# Designing a minibinder for a DinB family protein from Acidobacteriaceae

Target sequence: MHPTFESVQQAYAEALGGVSAAKAQIRPDADPGKWCAQEVIEHLILTYRSTAEVLEERLRKGRPTLAPLLPAHESSWRATIMAGRFPGGGKAPDRVRPGQLQLGELSGLQLAAKFKLELARVDGLLDECAEKFGSQPMASHFAFGPLTADQWREFHAVHARHHLTQLSRILSSVH

Starting binder: MFDDELYEKFILLFEKFYKKYFGKTASPETAREYALAFYYYYQDEGDGDPDESLDEAFDRAFSLFLFYDD

In silico complex, binder last:
Amino acid sequence: MHPTFESVQQAYAEALGGVSAAKAQIRPDADPGKWCAQEVIEHLILTYRSTAEVLEERLRKGRPTLAPLLPAHESSWRATIMAGRFPGGGKAPDRVRPGQLQLGELSGLQLAAKFKLELARVDGLLDECAEKFGSQPMASHFAFGPLTADQWREFHAVHARHHLTQLSRILSSVH
Amino acid sequence: MFDDELYEKFILLFEKFYKKYFGKTASPETAREYALAFYYYYQDEGDGDPDESLDEAFDRAFSLFLFYDD
Repeated sequence: MHPTFESVQQAYAEALGGVSAAKAQIRPDADPGKWCAQEVIEHLILTYRSTAEVLEERLRKGRPTLAPLLPAHESSWRATIMAGRFPGGGKAPDRVRPGQLQLGELSGLQLAAKFKLELARVDGLLDECAEKFGSQPMASHFAFGPLTADQWREFHAVHARHHLTQLSRILSSVH
Repeated sequence: MFDDELYEKFILLFEKFYKKYFGKTASPETAREYALAFYYYYQDEGDGDPDESLDEAFDRAFSLFLFYDD
């Protein structure tokens, strides 16, 4: 797996190590609007599956995106990915909200394994798209516009690090 | 042959989903900029699924934009 994604996977494996299935289900502050540890991982899995769908469609069409890079895309990239952080605050879109996967109650080890599997699938699709289309932007992201394989990895790494901070906070606040 | 009517629909859709996911009203400038982004995205990515509504296509694309206010 690409070093950028390997670094992310290793950090999640460490954070989830030793977490029981029961602990992974506990919501911080007894707030029904907050995610538990498993729900954070389910959001990430859904996010990776959403990217996989986009990349699989590019492979089916046999061509990279024709969508243009616009000034709004460049501004968003600079404010988030180049800054190394997401500001937070919005709700996850319905397609990537937890509760859709019907995985049952999983331990930290099981969650880390599923996380690694889905991340590796995106990594493989990015390699396949780069092999077929070259180093040009391959698929467009709504906020960031057309992205190369390396830019898709940067986006997912920054997004995963944002949620790693959230995950660590949740795990430190529950027993 | 830019489709002004379609673009205007995307402005409304952006305002709708921005309000839904951020709890705030998007500025007119932000709505116009991202509606234009989605206009070109939809022309290229929309693939012509006859059973997918414009709302569904927009929501499918509107994935990670929303993490500004947690």

All structures and outcomes here are computational predictions, and none has been tested by experiment.

## E33I and E45S

With E33I and E45S, the complex is predicted to form about as readily as before, so the starting design stays. Ile33, in the binder's second helix, sits more snugly against target Ala72. In the following loop, Ser45 trades glutamate's salt bridge with target Arg58 for a backbone hydrogen bond to target Lys61. The changes may offset each other.

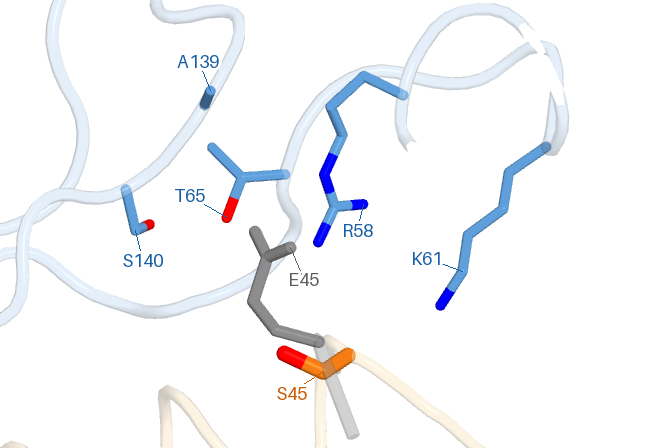
E45S near target Arg58 and Lys61, with the old side chain gray, the new one orange and target residues blue. Dashes in these pictures mark polar contacts in a single prediction; the text follows the consensus of the predictions, so the two can differ.

## Y34W

Y34W leaves modelled binding roughly steady and is not kept. In the second helix, Tyr34 hydrogen-bonds to target Ser76 and the backbone of target Ala72. Tryptophan loses those bonds but spreads onto target His73, Phe142 and Ala143, so broader packing may make up for them.

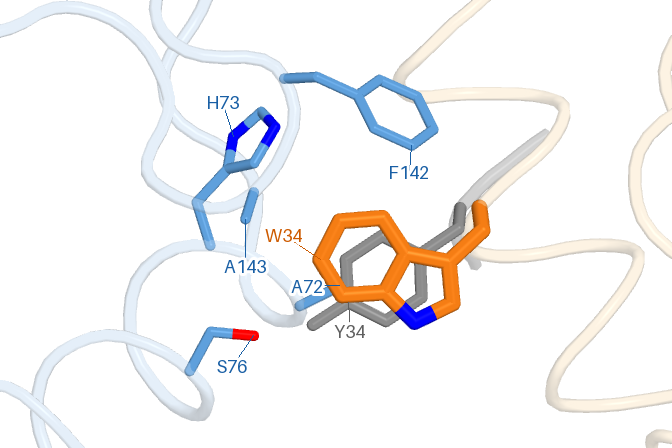
Y34W beside target Ala72, His73, Ser76, Phe142 and Ala143.

## L64Q

One would expect the L64Q variant to bind more tightly, and it becomes the best design so far. Leu64, at the end of the third helix, only grazes target His141 and Phe155. Gln64 settles against target His141 and Phe142, with hydrogen bonds to both. Its amide probably suits this spot because it can pair with exposed target backbone, which leucine's side chain cannot.

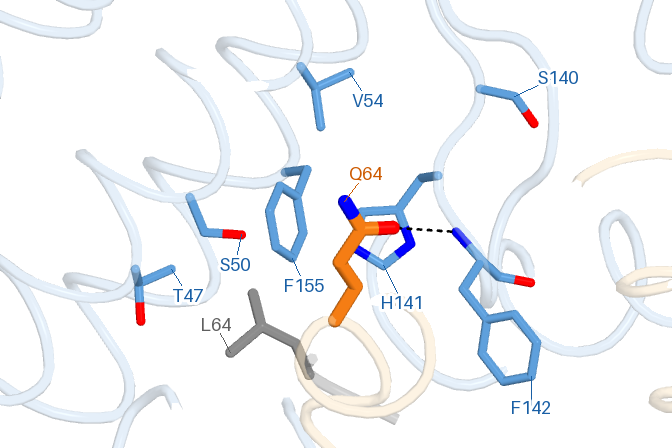
L64Q with target His141, Phe142 and Phe155.

## E45Q, D59Y and L66Y

For E45Q, D59Y and L66Y, predicted affinity comes out flat, and none is kept. Gln45 gives up the salt bridge to target Arg58. In the third helix, Tyr59 removes a negative charge near target Asp94 and rests on target Pro93 and Arg95. In the binder's tail, Tyr66 leaves target Phe155 and His159 for Ser76, Thr80 and Pro87. Binder Lys20 and Tyr21 also lose bonds to target Asp94, so gains and losses may cancel.

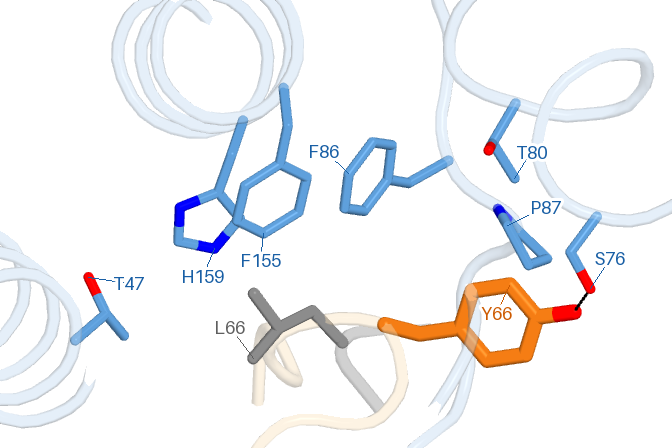
L66Y among target Ser76, Thr80, Pro87, Phe155 and His159.

## Y41R, E45N and D59A

Y41R, E45N and D59A together yield a tighter predicted binder, now the best design so far. Arg41, in the second helix, keeps tyrosine's contact with target Ser140 and adds a hydrogen bond to its backbone. Asn45 replaces the salt bridge with hydrogen bonds to target Arg58 and Lys61. Ala59 removes the like charge beside target Asp94. Any of these could help, and none is tested alone.

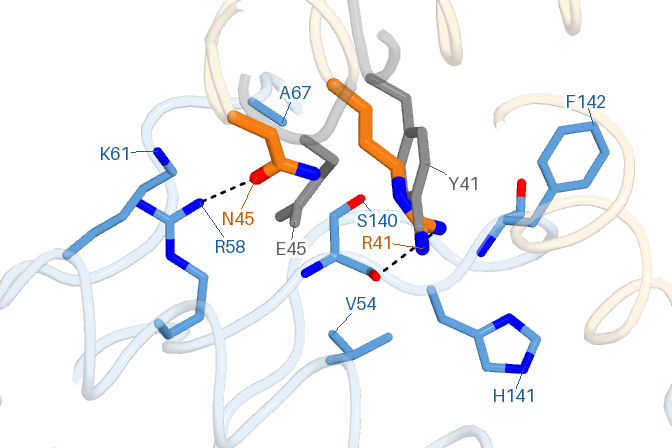
Y41R and E45N near target Arg58, Lys61 and Ser140.

## F65L, F67Y and Y68M

F65L, F67Y and Y68M give a binder expected to grip less firmly, and they are dropped. Leu65 still touches target Phe142, but the rest of the tail rearranges. Tyr67 moves from target Thr80 and Pro87 to the loop at Gly90 through Ala92, while Met68 leaves target His43 and that loop for Phe86 and Pro87. Displacing the two rings may be the cost.

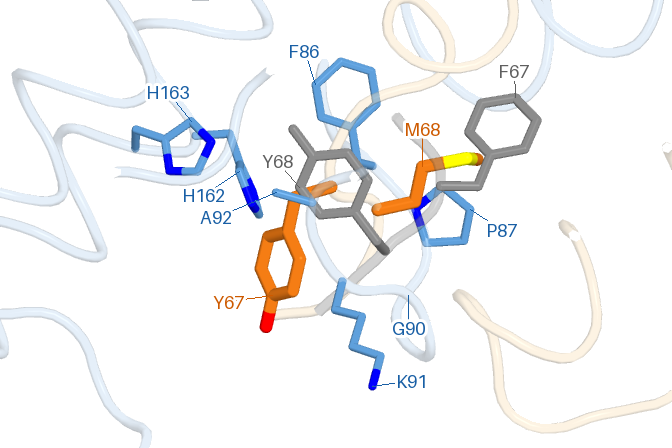
F67Y and Y68M with target Phe86, Pro87, Gly90, Lys91 and Ala92.

## D55E and D69S

If the binder takes D55E and D69S, the complex is predicted to form more readily, making this the best design so far. Position 55, in the third helix, has no lasting target contact either way. Ser69, in the tail, keeps the backbone hydrogen bond to target Gly90 but loses aspartate's contacts with target Gly89. Binder Phe67 gains contact with target Phe86, though the contacts do not clearly explain the improvement.

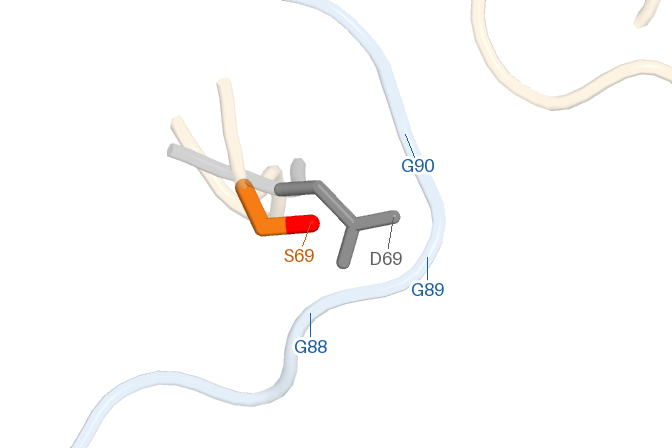
D69S beside target Gly88, Gly89 and Gly90.

## F14I

With F14I, modelled binding drops sharply, and the swap is rejected. Both side chains reach from the first helix to target Phe142, but with isoleucine, binder Gln64 no longer nestles against that ring. Binder Phe38, Phe58, Phe62 and Phe65 also gather around it. The smaller, branched isoleucine probably fills this aromatic cluster poorly.

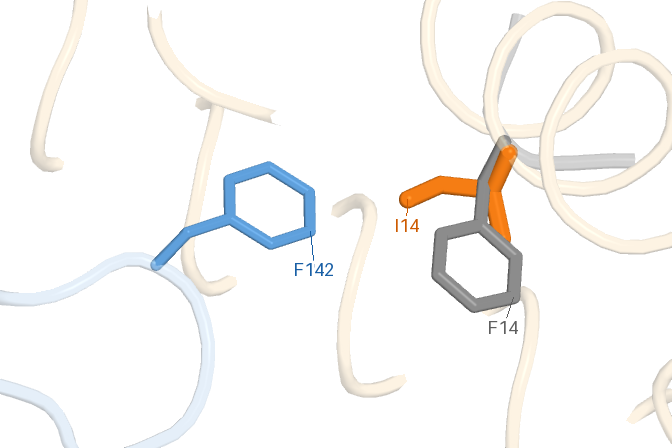
F14I against target Phe142.

## F67L and D70Q

The F67L and D70Q variant is expected to bind far more weakly and is set aside. Phe67 lies against target Ser76, Thr80, Phe86 and Phe144, whereas Leu67 ends up by target Leu46, Thr47 and Val96. Gln70 exchanges a hydrogen bond to target Gln166 for contact with target His43. Binder Lys20 loses its salt bridge to target Asp94 too, suggesting a disturbance beyond the tail.

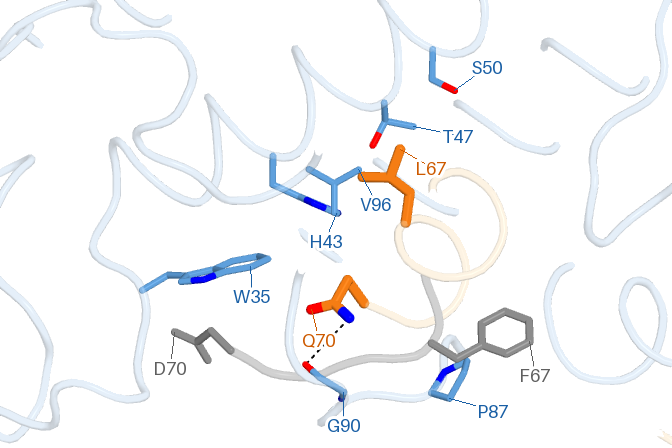
F67L and D70Q near target His43, Thr47 and Val96, with the old binder laid onto the new pose.

## F22K, S63V and F67L

For F22K, S63V and F67L, predicted affinity is far down, and none is kept. The binder shifts on the target. Lys22, in the first helix, loses the ring's contact with target Gly89 and Gly90. Val63, in the third helix, only skims target Arg95, where serine sat closely. Leu67 again leaves the patch around target Phe86 and Phe144, hinting that this site prefers phenylalanine, although the swaps cannot be separated.

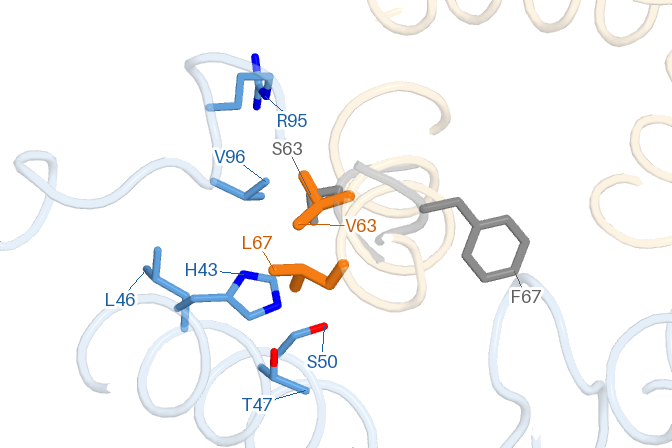
F67L and S63V near target His43, Leu46, Arg95 and Val96, with the old binder laid onto the new pose.

## Y21L, A37M and A59N

Y21L, A37M and A59N yield a far looser predicted binder and are discarded. The complex is too uncertain for its new contacts to be read. Tyr21, in the first helix, normally lies along target Lys91 through Asp94 and hydrogen-bonds to Asp94, and leucine has neither its ring nor its hydroxyl. Methionine might also crowd target His73, which Ala37 touches. Ala59 has little contact to lose.

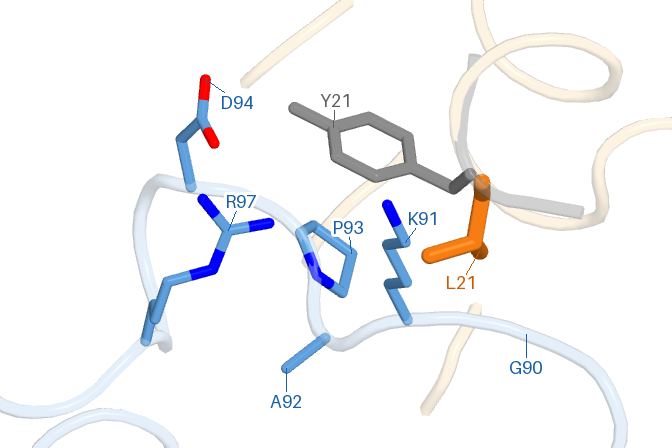
Y21L beside target Lys91 through Asp94, with the variant laid onto the earlier design's pose.

## F65V

F65V gives a binder expected to grip about as firmly, so Phe65 stays. Valine keeps the contact with target Phe142 and loses the one with target Ala143. A smaller hydrophobic side chain appears sufficient at the start of the tail.

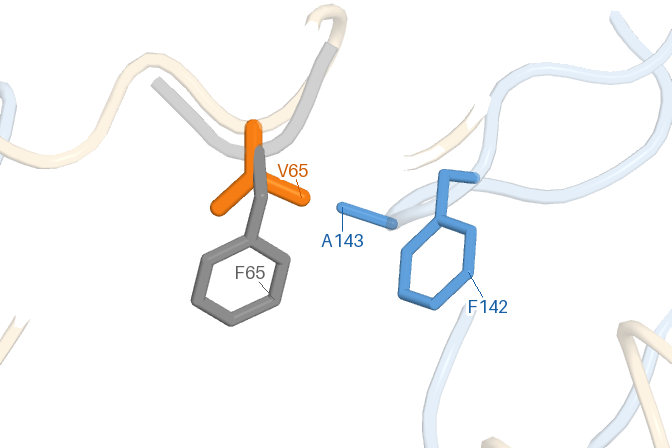
F65V with target Phe142 and Ala143.

## Y68A

After Y68A, the complex is predicted to form about as readily, and the swap is not adopted. Alanine loses tyrosine's hydrogen bond to target His43 and its contact with target Ala92, but still touches target Gly90 and Lys91. The ring seems dispensable despite its contacts. With F65V also tolerated, suspicion for the earlier F65L, F67Y and Y68M result falls on position 67, without proof.

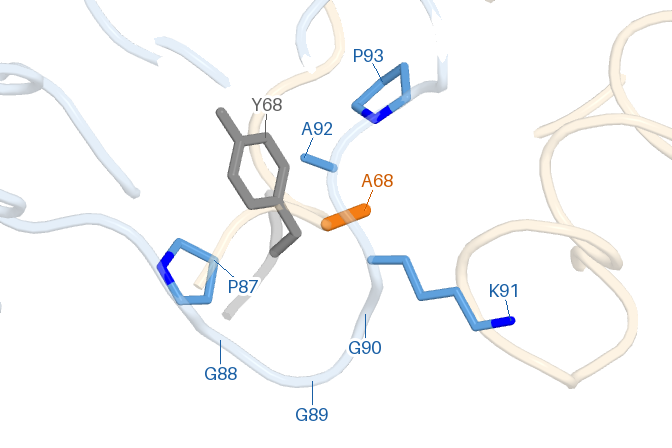
Y68A along target Gly90, Lys91 and Ala92.

## T25P, S63V and L66V

With T25P, S63V and L66V, modelled binding falls steeply, and all are dropped. Binder loop position 25 stays clear of the target. Val63 adds target Pro93 and Val96 to serine's contact with Arg95, while Val66 loses leucine's hold on target Phe155 and His159. Since tyrosine was tolerated at 66 in another combination, valine may simply be too short.

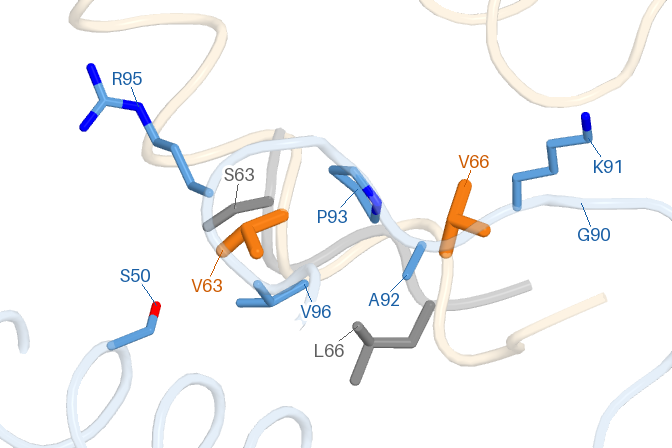
L66V and S63V near target Pro93, Arg95 and Val96.

## S63V and D70Q

One would expect the S63V and D70Q variant to bind far more weakly, and it is not kept. Val63 only brushes target Arg95 and Val96, and Gln70 again leaves target Gln166 for His43. As in the other D70Q candidate, binder Lys20 and Tyr21 lose bonds to target Asp94. Asp70 may help hold the binder in register.

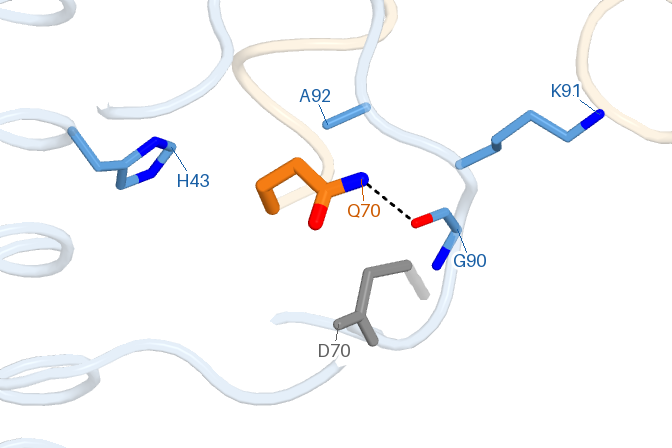
D70Q near target His43, Gly90, Lys91 and Ala92, with the old binder laid onto the new pose.

## D47G and S63V

For D47G and S63V, predicted affinity is much lower, and both are rejected. Binder loop position 47 has no stable contact before or after, and Val63 touches target Val96 as well as Arg95, so the contacts do not explain the loss. Every candidate with S63V fares far worse, perhaps because a branched side chain strains this helix. It is never tested alone, however, and glycine could loosen the loop.

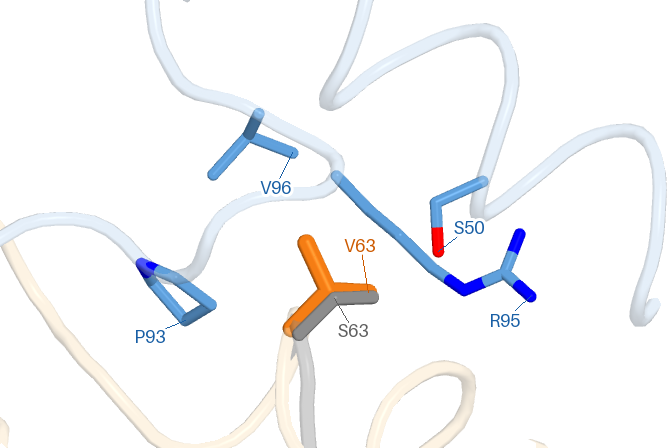
S63V with target Pro93, Arg95 and Val96.

## A37S, F58Y and S69A

A37S, F58Y and S69A yield a looser predicted binder and are not kept. Ser37 adds hydrogen bonds to target His73 and the Phe142 backbone, and Tyr58 keeps phenylalanine's contact with target Phe142. Ala69 loses the backbone bond to target Gly90. That loss, or the cost of burying new hydroxyls, may outweigh the added bonds.

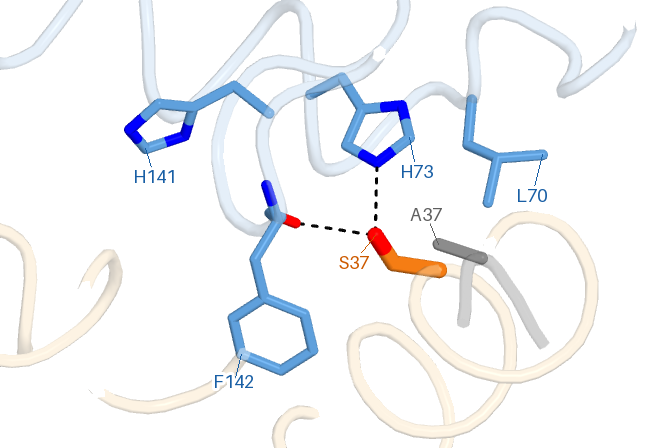
A37S near target Leu70, His73, His141 and Phe142.

## The final design

The overall best carries Y41R, E45N, D55E, D59A, L64Q and D69S. It is predicted to bind far better than the start, with a confidently modelled interface.

Final sequence: MFDDELYEKFILLFEKFYKKYFGKTASPETAREYALAFYYRYQDNGDGDPDESLEEAFARAFSQFLFYSD

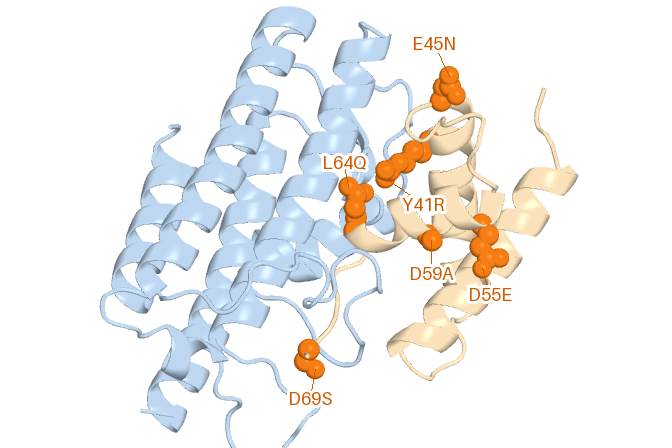
The final complex, with the target pale blue, the binder pale orange and side chains that differ from the start as orange spheres.

## What this target wants from a binder

The predictions favor an aromatic cluster around target Phe142, drawn from binder positions 14, 38, 58 and 62, and a glutamine at 64 that bonds to the target backbone there. The preferences for Phe14 and Gln64 rest on single swaps, as does the tolerance for tryptophan at 34, valine at 65 and alanine at 68.

Evidence from combined swaps is less certain. It favors binder Tyr21 along target Lys91 through Asp94, Phe67 against target Phe86 and Phe144, and a side chain larger than valine at 66. It also favors Arg41 near target Ser140, neutral residues at 45 and 59, small residues at 37 and 63, Ser69 beside target Gly90 and Asp70 near target Gln166. Binder Asp44, never varied, forms salt bridges with target Arg58 and Arg63.

The predictions argue against isoleucine at 14 and, more tentatively, valine at 63, leucine at 67 and glutamine at 70. Added contacts alone do not ensure better predicted binding.